Substitutions in a nanobody designed against a thioesterase domain

The starting design is a 126-residue nanobody, modelled against a thioesterase domain-containing protein from the Terrabacteria group, with CDR2 at the middle of the interface. All structures and effects on binding described here are computed, not measured.

Target sequence: MKGRETFVDISSAEIVEQINTTREGSVWEILDIKLLSAEKDRVVATMPIGPNHRQQVGYLHGGISVVLAESLASLGTVLNIDASRQMAFGLEINANHLRPKREGQLTGVATPIHRGRTTHVWEIKISDENDKLVCVSRCTVAVVDRPPDNGNPFEKKLPSFG

Starting binder sequence: QVQLVESGGGLVQAGGSLRLSCAVSGRKVNRLSFGWFRQAPGKEREFVAGIQGLGVARYVADSAKGRFTISRDNAKNSVYLQMDSLKPEDTALYYCAASERLGGIRVSRPSEYDYWGQGTQVTVSS

Predicted complex (target, then binder):
């Protein structure tokens, strides 16, 4: 059939460079999230703890850890689908906050629990600079078919990252 | 303001190789998604290869599978189409196209693209 295309994988190094150079105007820039590795079964990023990450009394806000966790699960899902034909949306995220922090650097590691046709489930472990576990999260990402072209105008030109 | 200028076309013998370039001005190449399209006389414009801006996916038309590769060079702010094992049926005017959407575009659909170059001619002799 004319016009059919074949999906071709991109290396982790290329993904890392591309993601880290396109953070402007996104929560990745605001929170200084930096991607370290992007494999289909393991996504790794860092995030420092500074003024933009703290709650009113100076501790790392637990919700900010959740932002890191969901970002990694979303990217992991996109790496495992054909993004020209499918979309990924966060469906549910839960988290247990295991260690208070005021400063330092966090490393989040996302690994898949389930990569199904319509749902992907990820586990995210976030550790500090001393390898102490700070947060454990589980994120469910929905995978849906893209609507037809010329359909809903709210769907056109929307980002595919959820 | 975004402008795309293709180059690198020319006459080449069947079985040969050619590398097309798309120089991008007015925007950093890592802020756009790209596609290469071609049009032969009397034919409809057809998709050749595409890359989404976040760099998580590349695509190639079945007619070019194993022969053509799309890539980006952030330092030179350019997009390339490496064409190997060229055939006479690859003869066409080749266009670079860019989209503001960084991901989740149907790369083979011309309607997904906001900016187009003027094209560069590729002629493959038998």
């Amino acid at each position: 059939m004319k016009g059919r295309e074949t999906f071709v994988d991109i290396s982790s190094a290329e993904i890392v460079e591309q993601i880290n150079t396109t953070r402007e105007g996104s929560v990745w820039e605001i929170l200084d999230i930096k991607l370290l590795s992007a494999e289909k079964d393991r996504v790794v990023a860092t995030m420092p703890i500074g003024p933009n990450h703290r709650q009113q009394v100076g501790y790392l806000h637990g919700g900010i850890s959740v932002v890191l966790a969901e970002s990694l699960a979303s990217l992991g899902t996109v790496l495992n689908i054909d993004a020209s034909r499918q979309m990924a949306f966060g469906l549910e995220i839960n988290a247990n906050h295991l260690r208070p922090k005021r400063e330092g650097q966090l490393t989040g590691v996302a690994t898949p629990i389930h990569r199904g046709r319509t749902t992907h489930v990820w586990e995210i472990k976030i550790s500090d600079e001393n390898d102490k576990l700070v947060c454990v999260s589980r994120c469910t990402v929905a995978v849906v078919d893209r609507p037809p072209d010329n359909g809903n105008p709210f769907e056109k030109k929307l980002p595919s990252f959820g | 303001q975004v402008q795309l200028v293709e180059s690198g076309g020319g006459l080449v013998q069947a079985g040969g190789s050619l590398r097309l370039s798309c120089a991008v001005s007015g925007r950093k190449v890592n802020r756009l998604s790209f596609g290469w399209f071609r049009q032969a006389p009397g034919k409809e414009r057809e998709f050749v290869a595409g890359i989404q801006g976040l760099g998580v996916a590349r695509y190639v038309a079945d007619s070019a599978k194993g022969r053509f590769t799309i890539s980006r060079d952030n330092a030179k702010n350019s997009v390339y189409l490496q064409m190997d094992s060229l055939k006479p049926e690859d003869t066409a005017l080749y266009y670079c196209a860019a989209s503001e959407r960084l991901g989740g575009i149907r790369v083979s659909r011309p309607s997904e693209y906001d900016y187009w170059g003027q094209g560069t001619q590729v002629t493959v002799s038998s």

Numbering runs sequentially along each chain and follows no antibody scheme. Binder R58, V60 and D62 pair backbone to backbone with target V8, T6 and R4. Binder V56 rests against target V78 and L79, while binder Y59 lies among target E5, F7, D82 and S84. CDR1 meets the target helix carrying Q18, T21 and T22, and CDR3 reaches the target loop from R146 to D149. Each trial makes a substitution in the template, meaning the best design so far.

Trial 1 makes S108D in CDR3, where the serine hydrogen bonds to target E5. The S108D variant is predicted to bind better than the starting design and becomes the template. The aspartate lies against E5, bringing like charges together, so its direct contacts do not explain the gain. Attraction to target R85 nearby may contribute.

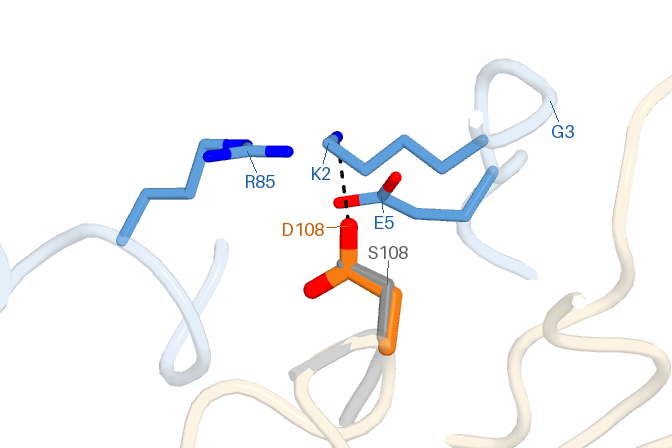
S108D is shown with the old side chain in gray, the new one in orange, and target K2, G3, E5 and R85 in blue. In every panel, a dashed line is a polar contact in that particular model; some don't hold up in repeat predictions, and the text doesn't count them.

Trial 2 makes R31Y in CDR1, where the arginine hydrogen bonds to the backbone of target T22 and E24. Incorporating R31Y is expected to reduce affinity, so R31 stays. The variant cannot be placed reliably on the target. Tyrosine probably cannot reproduce the way a flexible arginine donates hydrogen bonds to backbone carbonyls.

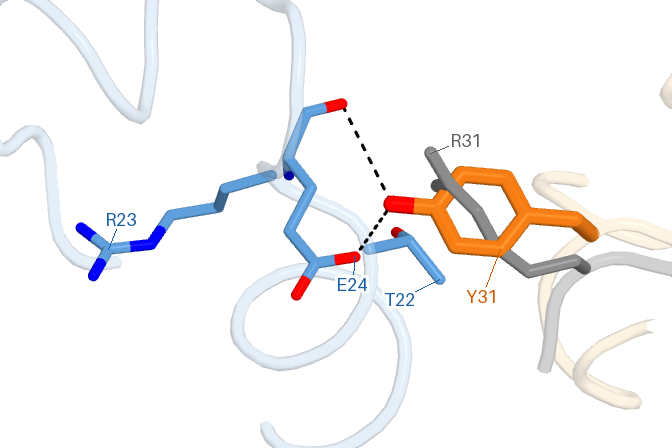
R31Y is shown beside target T22, R23 and E24.

Trial 3 makes V56A in CDR2, shortening a side chain that rests on target L79. Placed in the template, V56A shifts predicted binding very unfavorably and is dropped. No dependable pose emerges, but alanine likely covers too little of this hydrophobic patch.

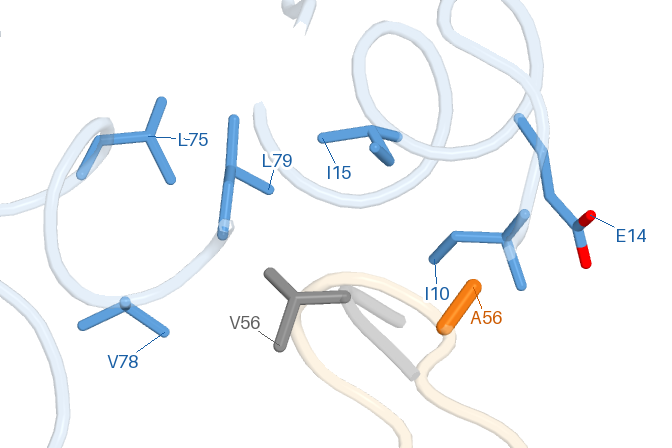
V56A is shown among target I10, I15, L75, V78 and L79.

Trial 4 makes E112R, reversing the charge of a CDR3 residue with no stable target contact in the template. If E112R is introduced, binding is predicted to weaken greatly, so E112 stays. The variant's position is uncertain, and contacts do not explain the loss. Arginine might disturb the conformation of CDR3, which is already rich in positive charge.

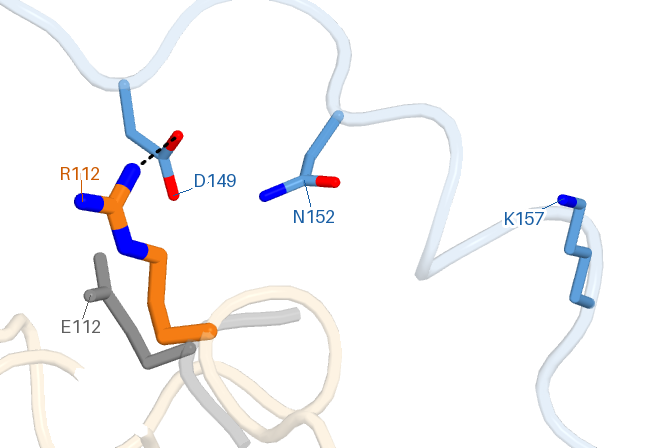
E112R is shown with target D149, N152 and K157.

Trial 5 makes I51N at the start of CDR2, where the isoleucine has no consistent contact with the target. Modelling suggests that I51N greatly loosens binding relative to the template, which is retained. The complex is poorly defined. This position usually faces the nanobody's core, so a polar residue may undermine the support beneath CDR2.

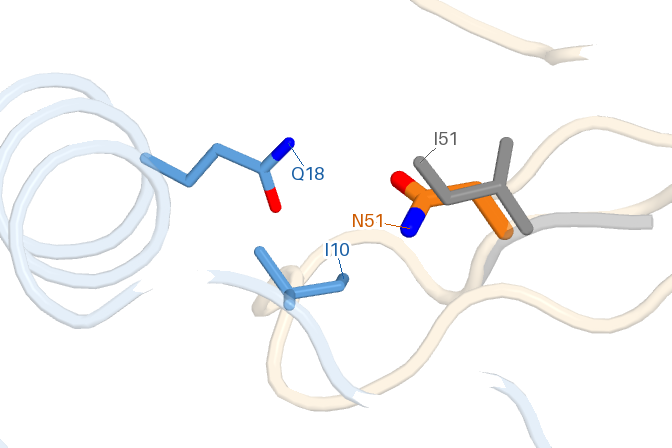
I51N is shown with target I10 and Q18.

Trial 6 makes V56G, removing the CDR2 side chain that touches target L79. The computed change in binding is a large decrease, and the valine stays. As with alanine, there is no trustworthy pose. Lost hydrophobic contact is again a likely cause, perhaps compounded by glycine's flexibility.

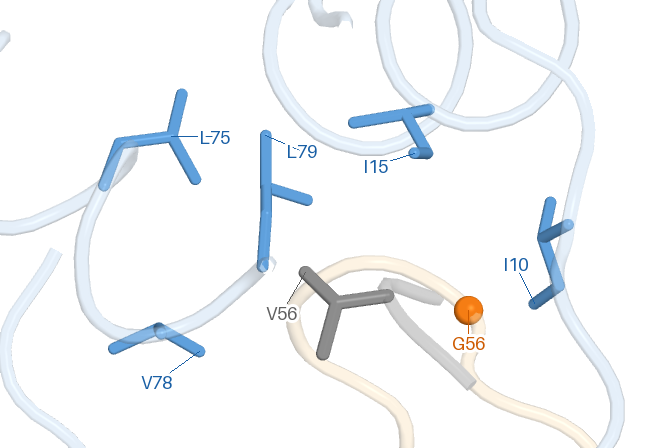
V56G is laid onto the earlier design's pose, with target I10, I15, L75, V78 and L79.

Trial 7 makes R58L in CDR2. The arginine pairs its backbone with target V8, leans on I10 and forms a salt bridge with E14. The R58L variant is predicted to bind far worse and is set aside. Its placement is unresolved, but leucine cannot form the salt bridge, which plausibly accounts for part of the loss.

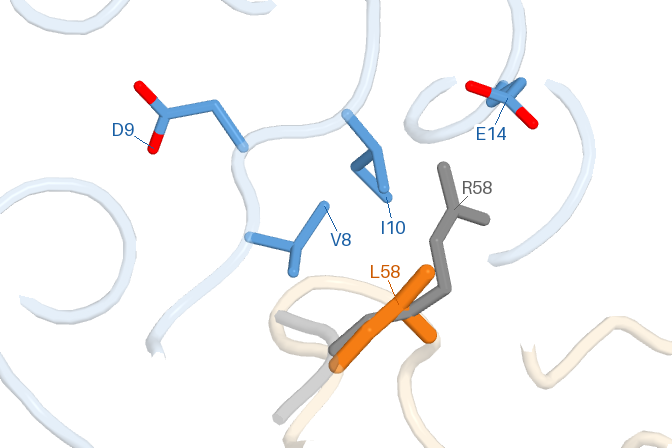
R58L is shown beside target V8, D9, I10 and E14.

Trial 8 makes R101N in CDR3, where the arginine only grazes target K156 and K157. Incorporating R101N is expected to boost affinity, and it joins S108D in the template. The asparagine has no persistent target contact. Elsewhere, binder D62 stops packing against target R4, and binder N74 loses its hydrogen bond to target E17. With no contact gained, the benefit may come from removing a positive charge near the target's lysines.

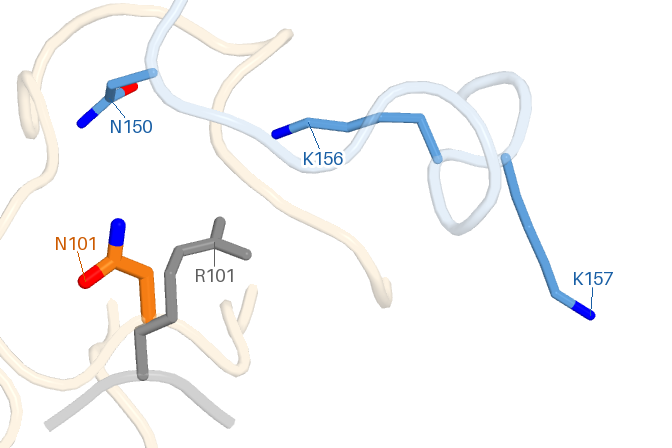
R101N is shown with target N150, K156 and K157.

Trial 9 makes I105L in CDR3, where the isoleucine lightly brushes target A83, S84 and R146. In the template, I105L shifts modelled binding very unfavorably and is not kept. The leucine brushes only S84, and a salt bridge that the template makes between binder D108 and target R85 disappears. Moving a side-chain branch may therefore be enough to reposition neighboring parts of the loop.

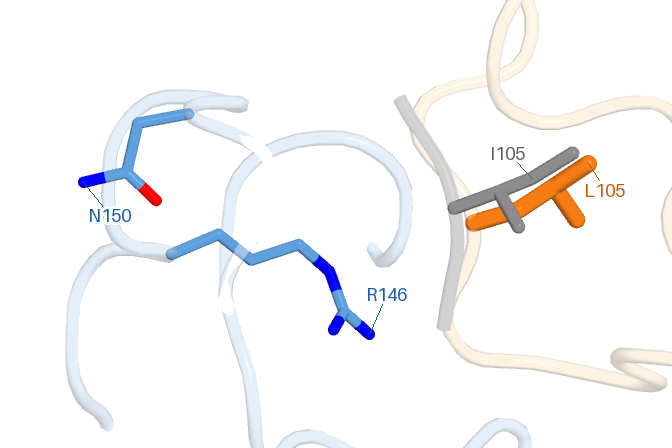
I105L is shown with target R146 and N150.

Trial 10 makes A57P in CDR2, where the alanine sits against target F7. If A57P is introduced, binding is expected to weaken sharply, so A57 stays. No reliable arrangement is found. Proline restricts the backbone and lacks an amide hydrogen, so it may distort the adjoining stretch that pairs with the target.

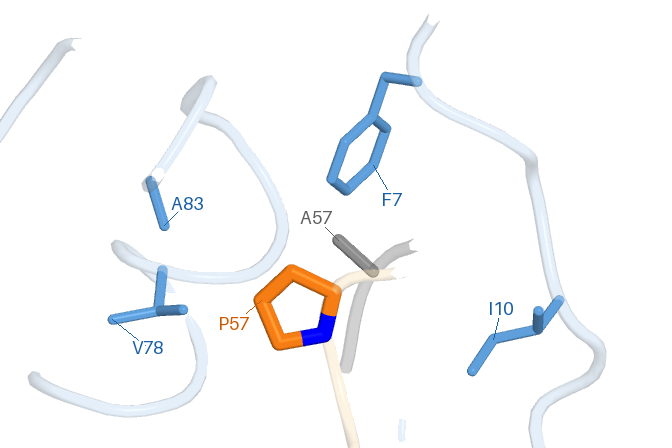
A57P is shown with target F7, I10, V78 and A83.

Trial 11 makes G104D in CDR3, where the glycine backbone hydrogen bonds to target R146. The modelled complex suggests that G104D loosens binding greatly, and the template is unchanged. The hydrogen bond survives, and binder V56 and D62 even gain packing against target V78 and R4, respectively. These contacts do not account for the loss. The loop may need glycine's small size or backbone freedom.

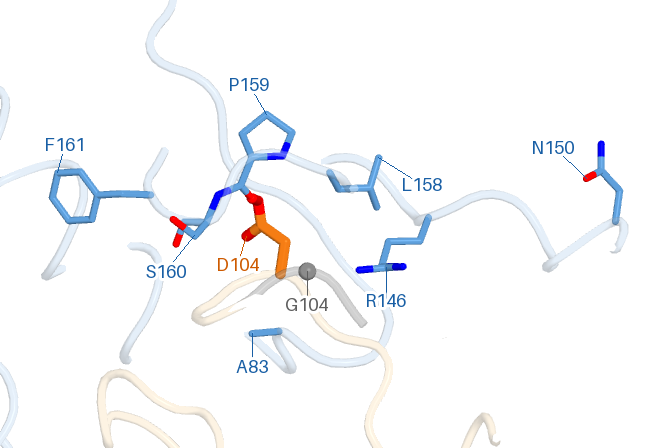
G104D is shown with target A83, R146, N150 and L158 through F161.

Trial 12 makes V56R in CDR2, where the valine touches target I19 in the current template. The predicted effect is a large decrease in binding, so V56 remains. The variant has no well-defined pose. A long, charged side chain probably suits this nonpolar surface poorly, and together with alanine and glycine it suggests that both size and hydrophobicity matter.

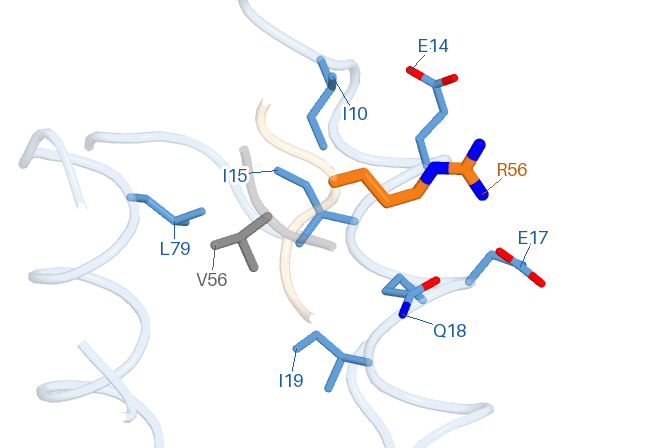
V56R is shown among target I10, E14, I15, Q18, I19 and L79.

Trial 13 makes R58T, replacing the CDR2 arginine that contacts target V8, I10 and E14. The R58T variant is predicted to bind worse and is dropped. Threonine preserves the backbone pairing with V8 but loses the I10 contact and the E14 salt bridge. Binder V56 gains contact with target V78, apparently without making up the difference.

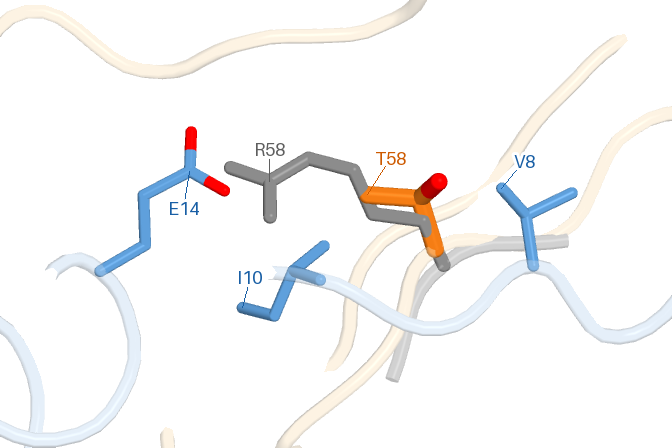
R58T is shown beside target V8, I10 and E14.

Trial 14 makes R58V, putting a small nonpolar residue in place of that same arginine and its salt bridge to target E14. Incorporating R58V is expected to reduce affinity, so R58 stays. Valine keeps the contacts with target V8 and I10, and binder L54 gains one with target I19, which points to the missing salt bridge as the common cost. Valine and threonine both favor extended backbones, perhaps explaining why they fare less badly than leucine.

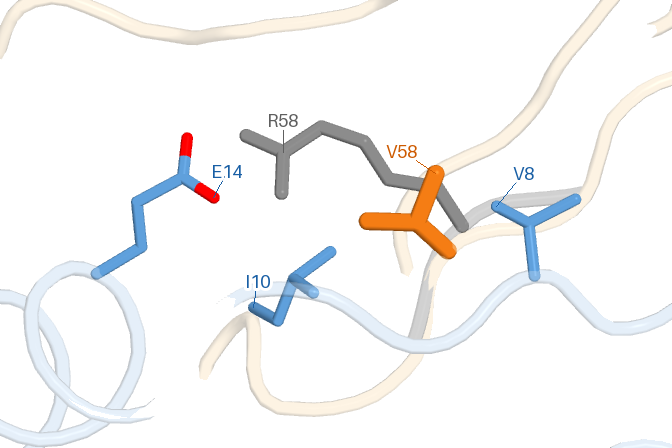
R58V is shown beside target V8, I10 and E14.

Trial 15 makes G55I in CDR2, where the glycine has only glancing contact with target I10, I15 and Q18. Placed in the template, G55I shifts predicted binding favorably and is carried forward with S108D and R101N. The isoleucine nestles against target V78 and L79, while binder V56 now meets target E14 and Q18, and binder R31 rests on target T22. Binder N30 loses its hydrogen bond to the backbone of target T21, and binder R58 comes away from target I10. Fuller coverage of the hydrophobic patch probably outweighs these losses.

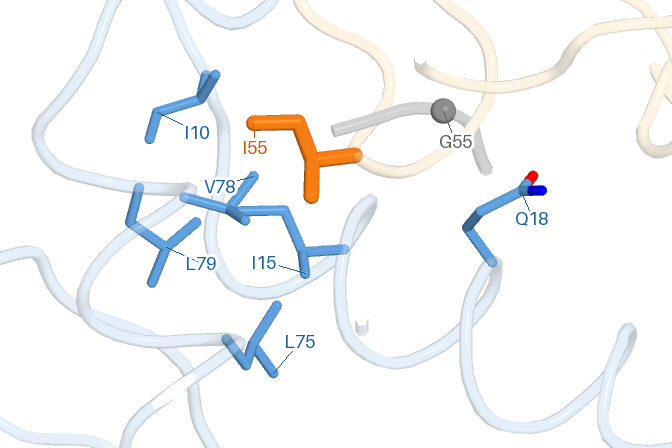
G55I is shown among target I10, I15, Q18, L75, V78 and L79.

Trial 16 makes R109D in CDR3. The arginine forms a salt bridge with target D149 in the starting design but only skims it in the template. If R109D is introduced, binding is predicted to improve, so the template takes it up. The aspartate just reaches target P148, and binder V107 gains a backbone hydrogen bond to target S84. The benefit seems indirect, perhaps from CDR3 settling better near the positively charged target R85 and R146.

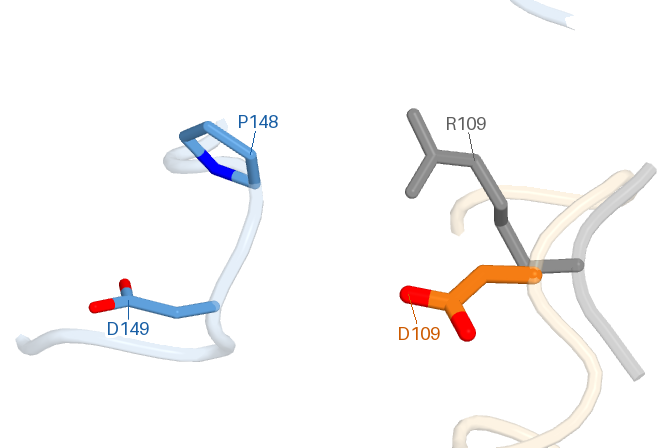
R109D is shown with target P148 and D149.

Trial 17 makes E100R in CDR3, where the glutamate has no lasting target contact. The modelled complex suggests that E100R leaves binding about the same, and the template is retained. The arginine does not engage the target either. Binder R58 gains a salt bridge with target D9, while binder D62 loses packing against target R4. Position 100 probably lies too far from the target for this change to matter much.

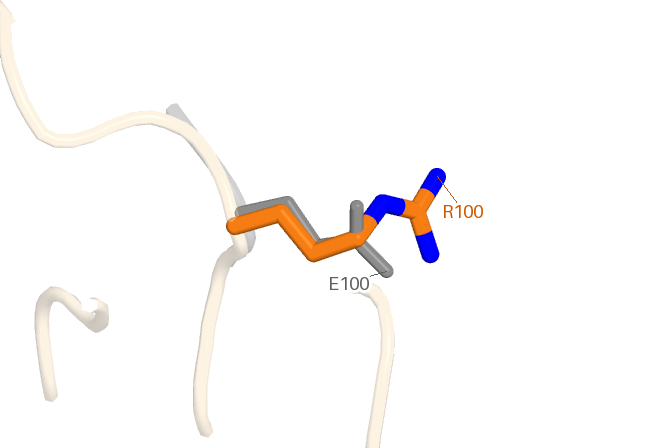
E100R is shown with no target residue close enough to be drawn.

The best design overall carries G55I, R101N, S108D and R109D. It is predicted to bind far better than the starting design, and its interface is modelled with confidence.

Final binder sequence: QVQLVESGGGLVQAGGSLRLSCAVSGRKVNRLSFGWFRQAPGKEREFVAGIQGLIVARYVADSAKGRFTISRDNAKNSVYLQMDSLKPEDTALYYCAASENLGGIRVDDPSEYDYWGQGTQVTVSS

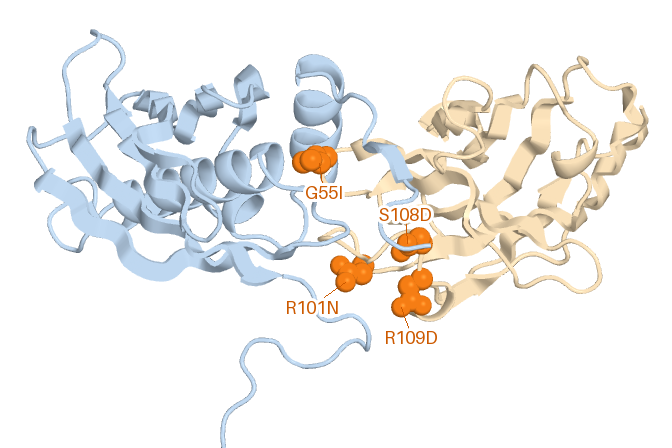
The final complex is shown with the target in pale blue, the binder in pale orange, and the side chains that differ from the start as orange spheres.

Against this target, the predictions favor a binder anchored by CDR2 and the adjoining framework. Binder positions 58, 60 and 62 pair with the target backbone from R4 to V8, and A57 and Y59 cover target F7. Arginine is preferred at binder position 58, probably for its salt bridge to target E14. Branched hydrophobic residues suit binder positions 55 and 56, with I55 against target I15, V78 and L79 and valine beside it. In CDR1, arginine is preferred to tyrosine at position 31, next to target T22.

In CDR3, the predictions favor less positive charge at particular sites: a neutral asparagine at 101, an aspartate at 108 that can pair with target R85, and another aspartate at 109. They favor keeping binder G104 and I105, which may set the loop's shape. The changes they disfavor include a tiny residue or arginine at binder position 56, proline at 57, and uncharged replacements at 58. They also weigh against I51N and E112R, a reminder that a binder residue can matter without steadily touching the target.